Q: What is the target, and what is its binding site like?

A: It is a dehydrogenase from Bacteroidota, possibly just one domain. The site spans helices, strands and loops, mixing aromatic and charged side chains. All structures and binding outcomes here are computed, with no measurements behind them.

Q: Here is the target sequence: MKKTFLIAALLLFANSITFAQDDLKAVRATLTDYMEGTSKGQIARIKRAFTPNAALYSVNPDGTEKRLPIATYIGYFKEGQARDRKGKIISVDIVNDAAHAKVEIISGNTRFTDYMLLLKLKDGWKIINKSYTRENIN

The starting binder is a nanobody, numbered sequentially rather than by an antibody scheme: QLQLVESGGGLVQAGGSMRLSCAASGSSSTHPPGWHRQAPGKQRELVAAITRRGTYYDDSVKGRFTISRDNTKNTVYLQMNSLKVEDTAVYYCARVNWEDDFDIYWGQGTQVTVSS

The two are predicted to dock like this:
Amino acid sequence: MKKTFLIAALLLFANSITFAQDDLKAVRATLTDYMEGTSKGQIARIKRAFTPNAALYSVNPDGTEKRLPIATYIGYFKEGQARDRKGKIISVDIVNDAAHAKVEIISGNTRFTDYMLLLKLKDGWKIINKSYTRENIN
Amino acid sequence: QLQLVESGGGLVQAGGSMRLSCAASGSSSTHPPGWHRQAPGKQRELVAAITRRGTYYDDSVKGRFTISRDNTKNTVYLQMNSLKVEDTAVYYCARVNWEDDFDIYWGQGTQVTVSS
Repeated sequence: MKKTFLIAALLLFANSITFAQDDLKAVRATLTDYMEGTSKGQIARIKRAFTPNAALYSVNPDGTEKRLPIATYIGYFKEGQARDRKGKIISVDIVNDAAHAKVEIISGNTRFTDYMLLLKLKDGWKIINKSYTRENIN
Repeated sequence: QLQLVESGGGLVQAGGSMRLSCAASGSSSTHPPGWHRQAPGKQRELVAAITRRGTYYDDSVKGRFTISRDNTKNTVYLQMNSLKVEDTAVYYCARVNWEDDFDIYWGQGTQVTVSS
């Protein structure tokens, strides 16, 4: 009885660790599709990283909100056109089917800080919103 | 340096038409053009854009507005038909510098007022 209970507890604990690692891997894969898709002009990767109604948000110079729908953003890319741009995942926080992430992008002399909101949908983890800021690093 | 010069705004009655123009000076023919608008008390929103993958229109203007460009004049147009009071806004022409990670060059804006 004690050995059977210990084995069952170990299997349940191992399964819990596996599910948590699966979600983290999937969120990181979605973020990587965004970062590499936009850096390499890989439009299919960009498309699968976002929900269709997602938008990119930032602040205009006059302090008003700028909203760019994801479909319009994707429309600016030329398939296969690489850019001098590097991305790094800074943090990911996941609770059940919701997540947020912080991503840093370096493009030339500009650092972008991206704050992502994600949901685990039927077809996987998707970015539903990005807010971001930019700054000169030279 | 890129400069955007807008023209064509003004007062129009509901149901009327108006054409906005945006001439660009400088090296900008490869920067995708767009039109945005900002109504009083609202956020600036994308109205129409020409992208590498086609033309985008906001749902509120589909079938009524047409964006076009003349690359020989480096000029972008917004033809606005069947205007509604809800179309009242400051209209901004824009060019997207996708190479500078989608920074936007803005025009100064032109007022469009649709009266009932």

What does the binder swap p.Pro32Phe do in CDR1?

A: Computed binding goes up sharply, and this variant becomes the template, the design that further swaps build on. Both side chains rest against target Tyr76. The larger phenylalanine may cover that ring better, or losing proline may relax the loop.

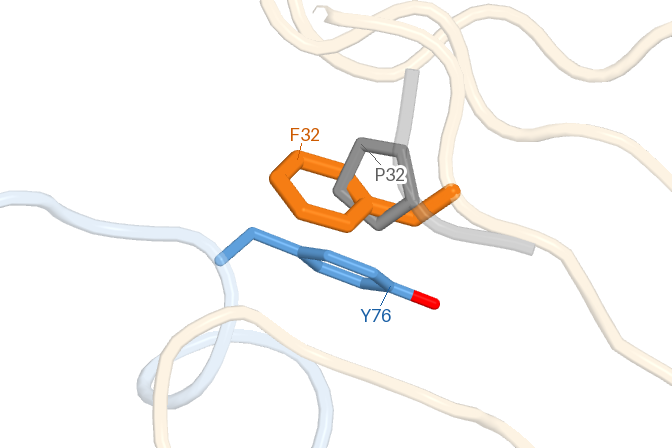
Binder p.Pro32Phe beside target Tyr76, with the old side chain gray, the new one orange and the target blue. Throughout, dashed lines are the polar contacts of just the one model drawn; the text follows the consensus of the predictions, so the two can differ.

Q: What about p.Phe32Met with p.Tyr56Asn in CDR2?

A: The pair is predicted to boost binding, so both enter the template. Methionine keeps the contact with target Tyr76. Binder position 56 gives up packing against target Pro69 and only grazes Ala71 and Thr72. The framework gains contacts with target Asn60, Thr64 and Arg67, though binder Arg52 and Trp98 each lose an interaction. Neither swap can be credited alone.

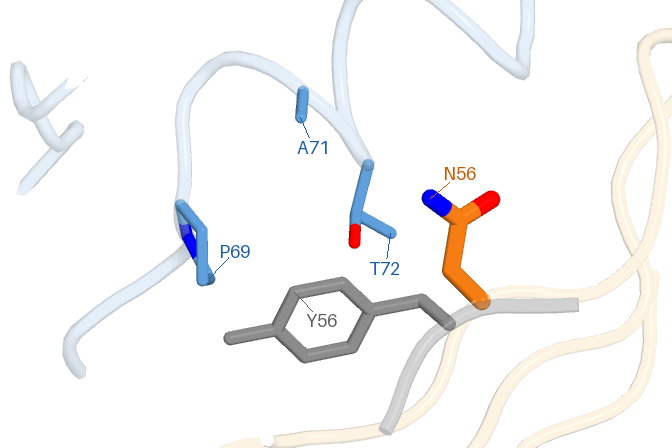
Binder p.Tyr56Asn with target Pro69, Ala71 and Thr72.

Q: And p.Asp103Glu in CDR3?

A: Computed binding holds about level, and the template stays. Either acid lies against target Arg134 and forms a salt bridge, so the extra length seems to add little.

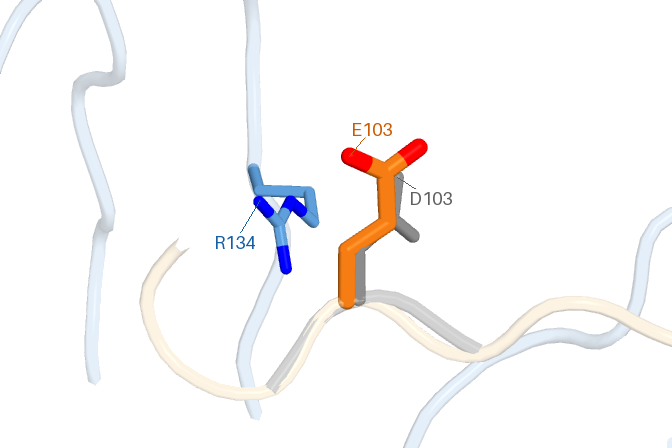
Binder p.Asp103Glu beside target Arg134.

Q: How does p.Arg52Thr in CDR2 fare with p.Asp101Trp in CDR3?

A: Predicted binding falls steeply, and neither is kept. Binder Asp101 forms salt bridges with target Arg83 and Arg85 and hydrogen bonds with Ser107 and Arg134; tryptophan merely leans on Arg83 and Arg85. Binder Thr52 keeps a hydrogen bond to target Gln81 but loses the backbone bond to Gly75, and the nanobody shifts. Lost charge pairing is a plausible cause, though either swap could contribute.

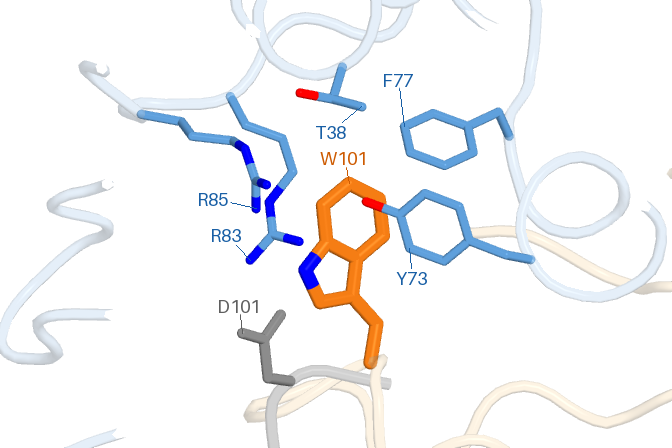
Binder p.Asp101Trp near target Arg83 and Arg85, with the old binder laid onto the new pose.

Q: What happens with p.Asn56Thr, p.Asp101Gln and p.Asp103Ser?

A: Computed binding goes far down, leaving the template unchanged. The model cannot place this variant reliably, so its contacts are unknown. Binder Asn56 has little contact to lose, but the aspartates pair with target Arg83, Arg85 and Arg134, so removing their charge may explain the drop.

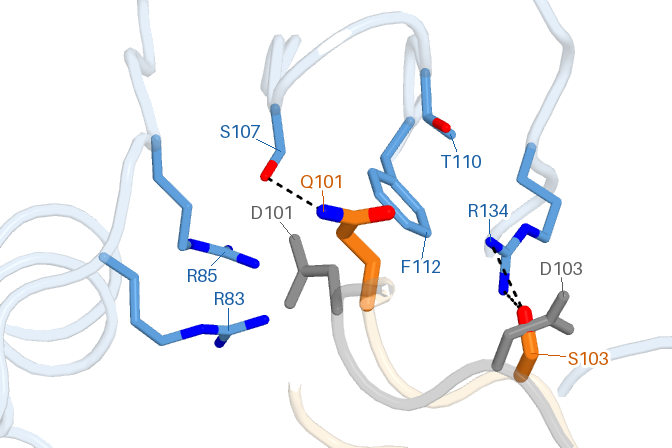
Binder p.Asp101Gln and p.Asp103Ser with target Arg83, Arg85 and Arg134.

Q: And p.Asp101Thr alone?

A: It is predicted to diminish binding greatly, so aspartate stays. Threonine touches target Thr110 and Phe112 and hydrogen-bonds to Arg134, but the salt bridges to Arg83 and Arg85 and the bond to Ser107 vanish. This isolated swap suggests that a small polar group cannot replace the negative charge.

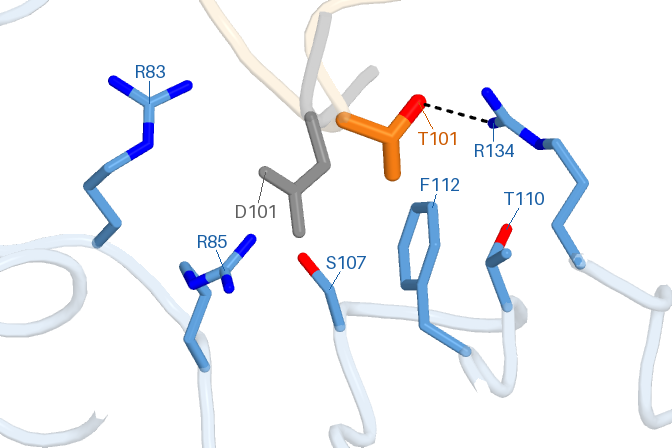
Binder p.Asp101Thr among target Arg83, Arg85, Ser107, Thr110, Phe112 and Arg134.

Q: What does p.Met32Tyr do?

A: Computed binding goes down, and methionine remains. Tyrosine still meets target Tyr76, while the framework loses contacts with Thr64 and Arg67. Since phenylalanine does well here relative to proline, the hydroxyl may be more troublesome than the ring, but the contacts do not settle it.

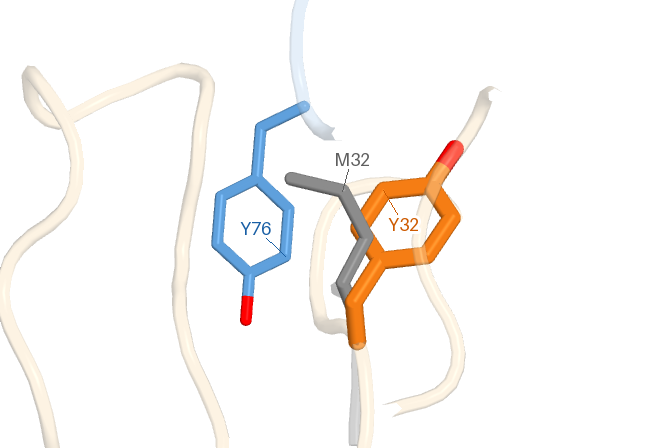
Binder p.Met32Tyr beside target Tyr76.

Q: How about p.Ala49Leu in CDR2?

A: Predicted binding drops heavily, and the swap is discarded. Alanine just brushes target Thr72, and the leucine variant has no dependable modelled placement. There may be too little room for a larger side chain.

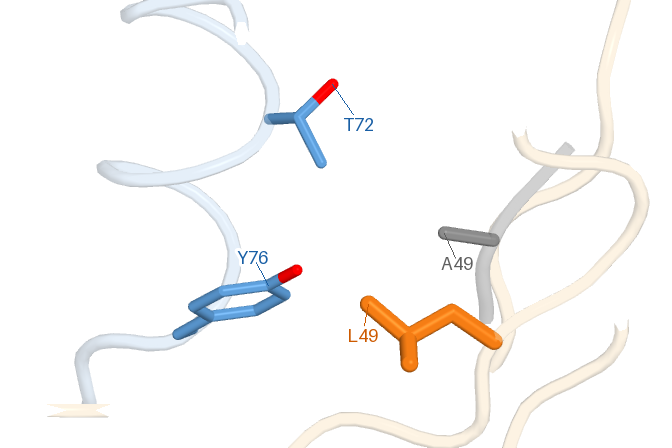
Binder p.Ala49Leu with target Thr72 and Tyr76.

Q: And p.Val96Leu in CDR3?

A: The result is a large loss of computed binding, so valine stays. Both residues sit against target Tyr76, but with leucine, binder Gln38 and Gln43 lose contacts with target Thr64, Glu65 and Arg67. The longer side chain perhaps nudges the framework out of position.

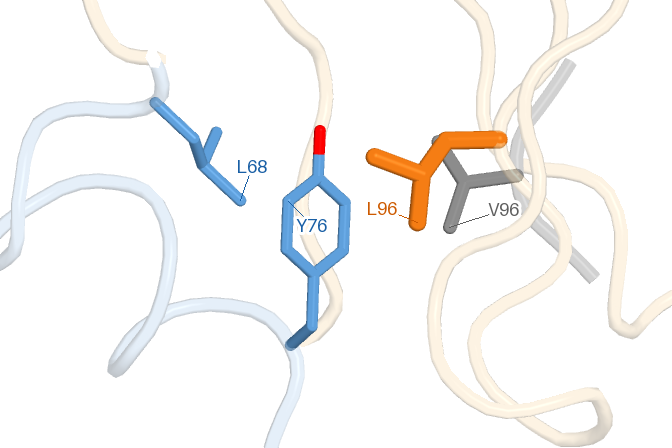
Binder p.Val96Leu with target Leu68 and Tyr76.

Q: What comes of p.Asn56Tyr with p.Phe102Glu in CDR3?

A: Together they strongly diminish predicted binding, and neither carries forward. Binder Phe102 nestles among target Tyr73, Tyr76, Phe77 and Arg83. Glutamate trades that packing for salt bridges to Arg83 and Arg85, while binder Tyr56 only skims target Pro69 and Thr72. New charge pairs apparently do not repay the lost aromatic packing, although the tyrosine may share the blame.

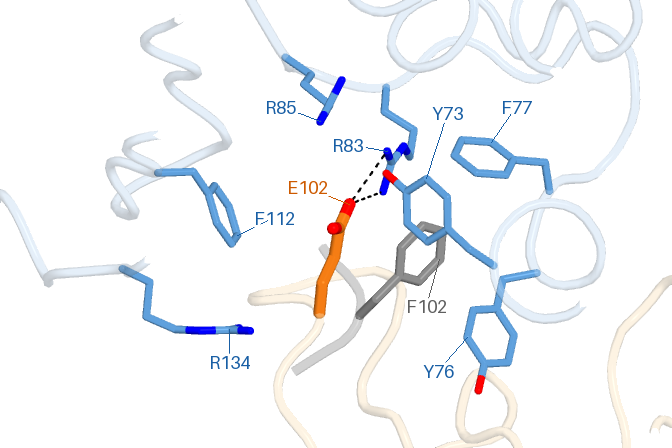
Binder p.Phe102Glu among target Tyr73, Tyr76, Phe77, Arg83 and Arg85.

Q: What about p.Arg52Ile?

A: Computed binding goes up, and isoleucine joins the template. It preserves the backbone hydrogen bond to target Gly75 and lies against Lys78 without placing a positive charge beside it. Relief of that repulsion probably outweighs the lost bond to target Gln81. Binder Arg53 also gains contact with target Phe77, and binder Trp98 with target Tyr76 and Arg83.

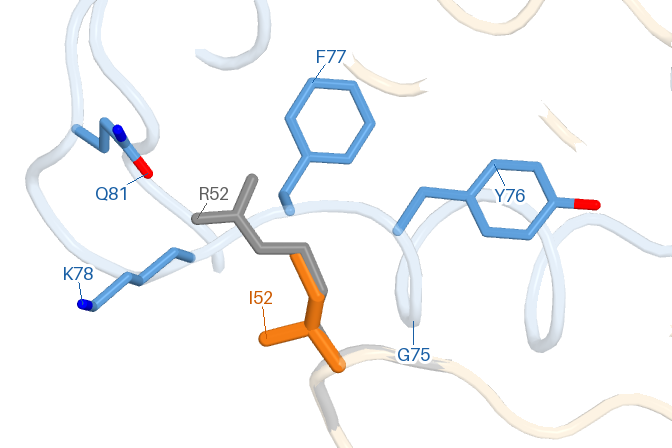
Binder p.Arg52Ile near target Gly75, Lys78 and Gln81.

Q: And p.Phe102Tyr?

A: Modelled binding plunges, so phenylalanine is retained. Tyrosine still contacts target Tyr76, Phe77 and Arg83 but no longer Tyr73, and neighbouring binder Asp101 loses its backbone bond to target Arg134. This aromatic cluster seems to accommodate an added hydroxyl poorly.

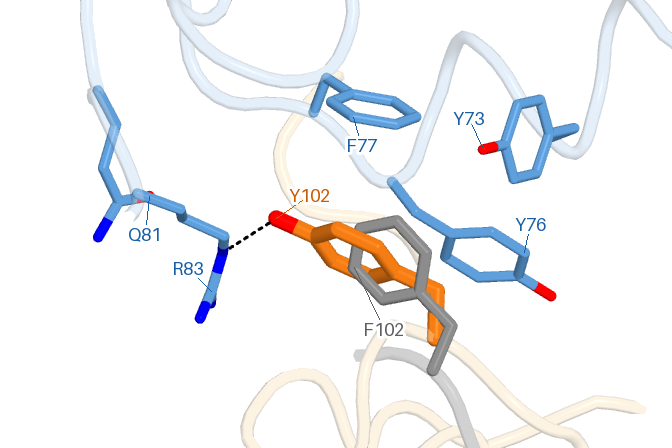
Binder p.Phe102Tyr among target Tyr73, Tyr76, Phe77 and Arg83.

Q: How does the variant with p.Met32Phe, p.Arg53Ala and p.Asn56Tyr fare?

A: Computed binding goes down sharply, and the template stands. In CDR2, binder Ala53 keeps the backbone bond to target Gly75 but lacks arginine's reach to Ile43, Ile74 and Phe77. That packing may matter more than removing a like charge near target Lys47. However, the other swaps undo an earlier favorable pair, and framework contacts disappear too, so the causes cannot be separated.

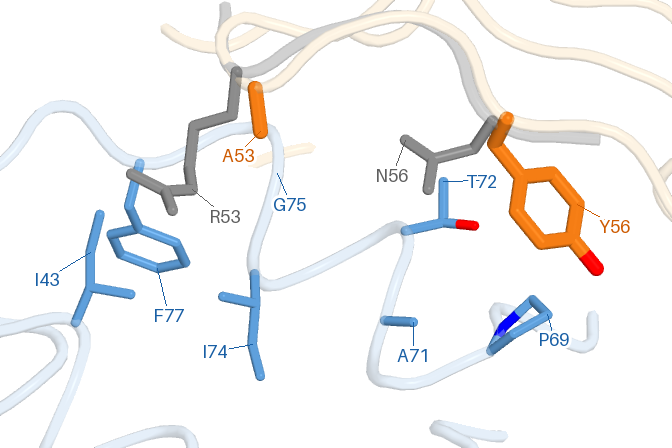
Binder p.Arg53Ala and p.Asn56Tyr with target Ile43, Pro69, Thr72, Ile74, Gly75 and Phe77.

Q: What of p.Ser28Val in CDR1 with p.Trp98Tyr in CDR3?

A: A steep fall in predicted binding rules this variant out. Neither residue at binder position 28 contacts the target consistently. Binder Tyr98 keeps a backbone bond to target Arg83, but loses tryptophan's packing against Gln81 and Arg83 and its bond to the Tyr76 backbone. Those losses could matter, as could an indirect effect of valine on CDR1.

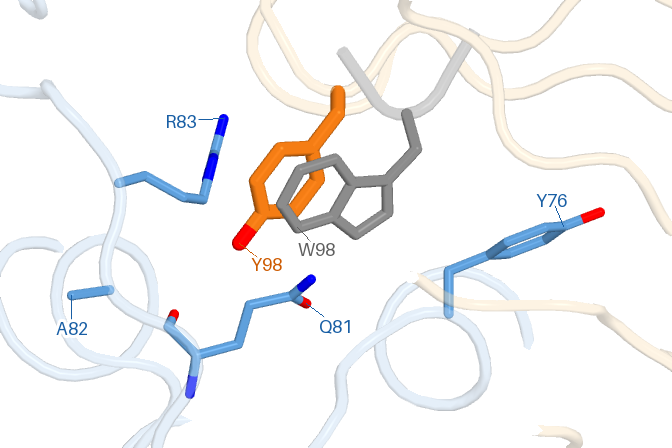
Binder p.Trp98Tyr near target Tyr76, Gln81 and Arg83.

Q: And p.Trp98Tyr with p.Asp100Thr and p.Asp103Glu, all in CDR3?

A: This combination is predicted to boost binding and becomes the template. Here binder Tyr98 packs against target Arg83 and hydrogen-bonds to it through both side chain and backbone. Binder Thr100 keeps a backbone bond to target Arg134 and binder Glu103 still rests against it, but both salt bridges are gone. The contacts do not readily explain the gain, and tyrosine's value may depend on the accompanying swaps.

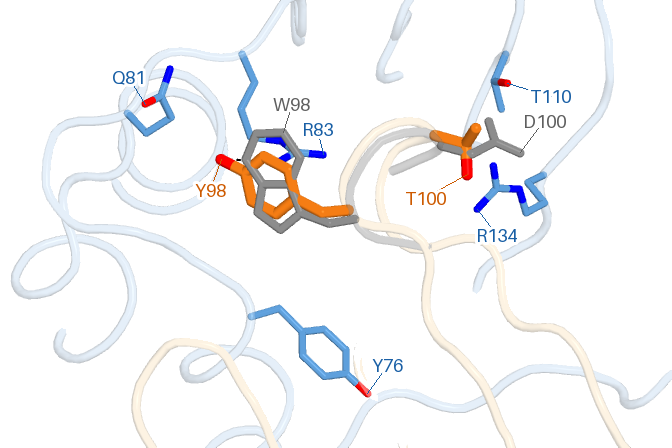
Binder p.Trp98Tyr and p.Asp100Thr with target Tyr76, Gln81, Arg83 and Arg134.

Q: Which design comes out best overall?

A: That template does, with computed binding far above the start. It carries p.Pro32Met, p.Arg52Ile, p.Tyr56Asn, p.Trp98Tyr, p.Asp100Thr and p.Asp103Glu.

Its sequence is: QLQLVESGGGLVQAGGSMRLSCAASGSSSTHMPGWHRQAPGKQRELVAAITIRGTNYDDSVKGRFTISRDNTKNTVYLQMNSLKVEDTAVYYCARVNYETDFEIYWGQGTQVTVSS

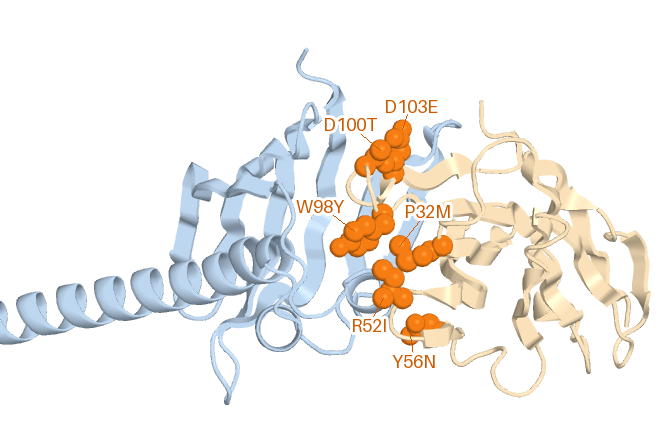
The final complex, with the target pale blue, the binder pale orange and side chains that differ from the start as orange spheres.

Q: So what does this target want from a binder?

A: The predictions favor an acid at binder position 101, facing target Arg83 and Arg85, and phenylalanine at binder 102, against target Tyr73, Tyr76 and Phe77. Around target Tyr76, they favor well-fitted nonpolar side chains: methionine or phenylalanine at binder 32, and valine at 96.

In CDR2, the preferred pattern is small Ala49, uncharged Ile52 and probably long Arg53, the latter two holding target Gly75 through their backbones. The framework adds contacts along the target from Asn60 to Thr72, while salt bridges to target Arg134 appear dispensable in the final combination.

On the binder, the predictions argue against neutralizing 101, putting leucine at 49 or 96, and using tyrosine at 32 or 102.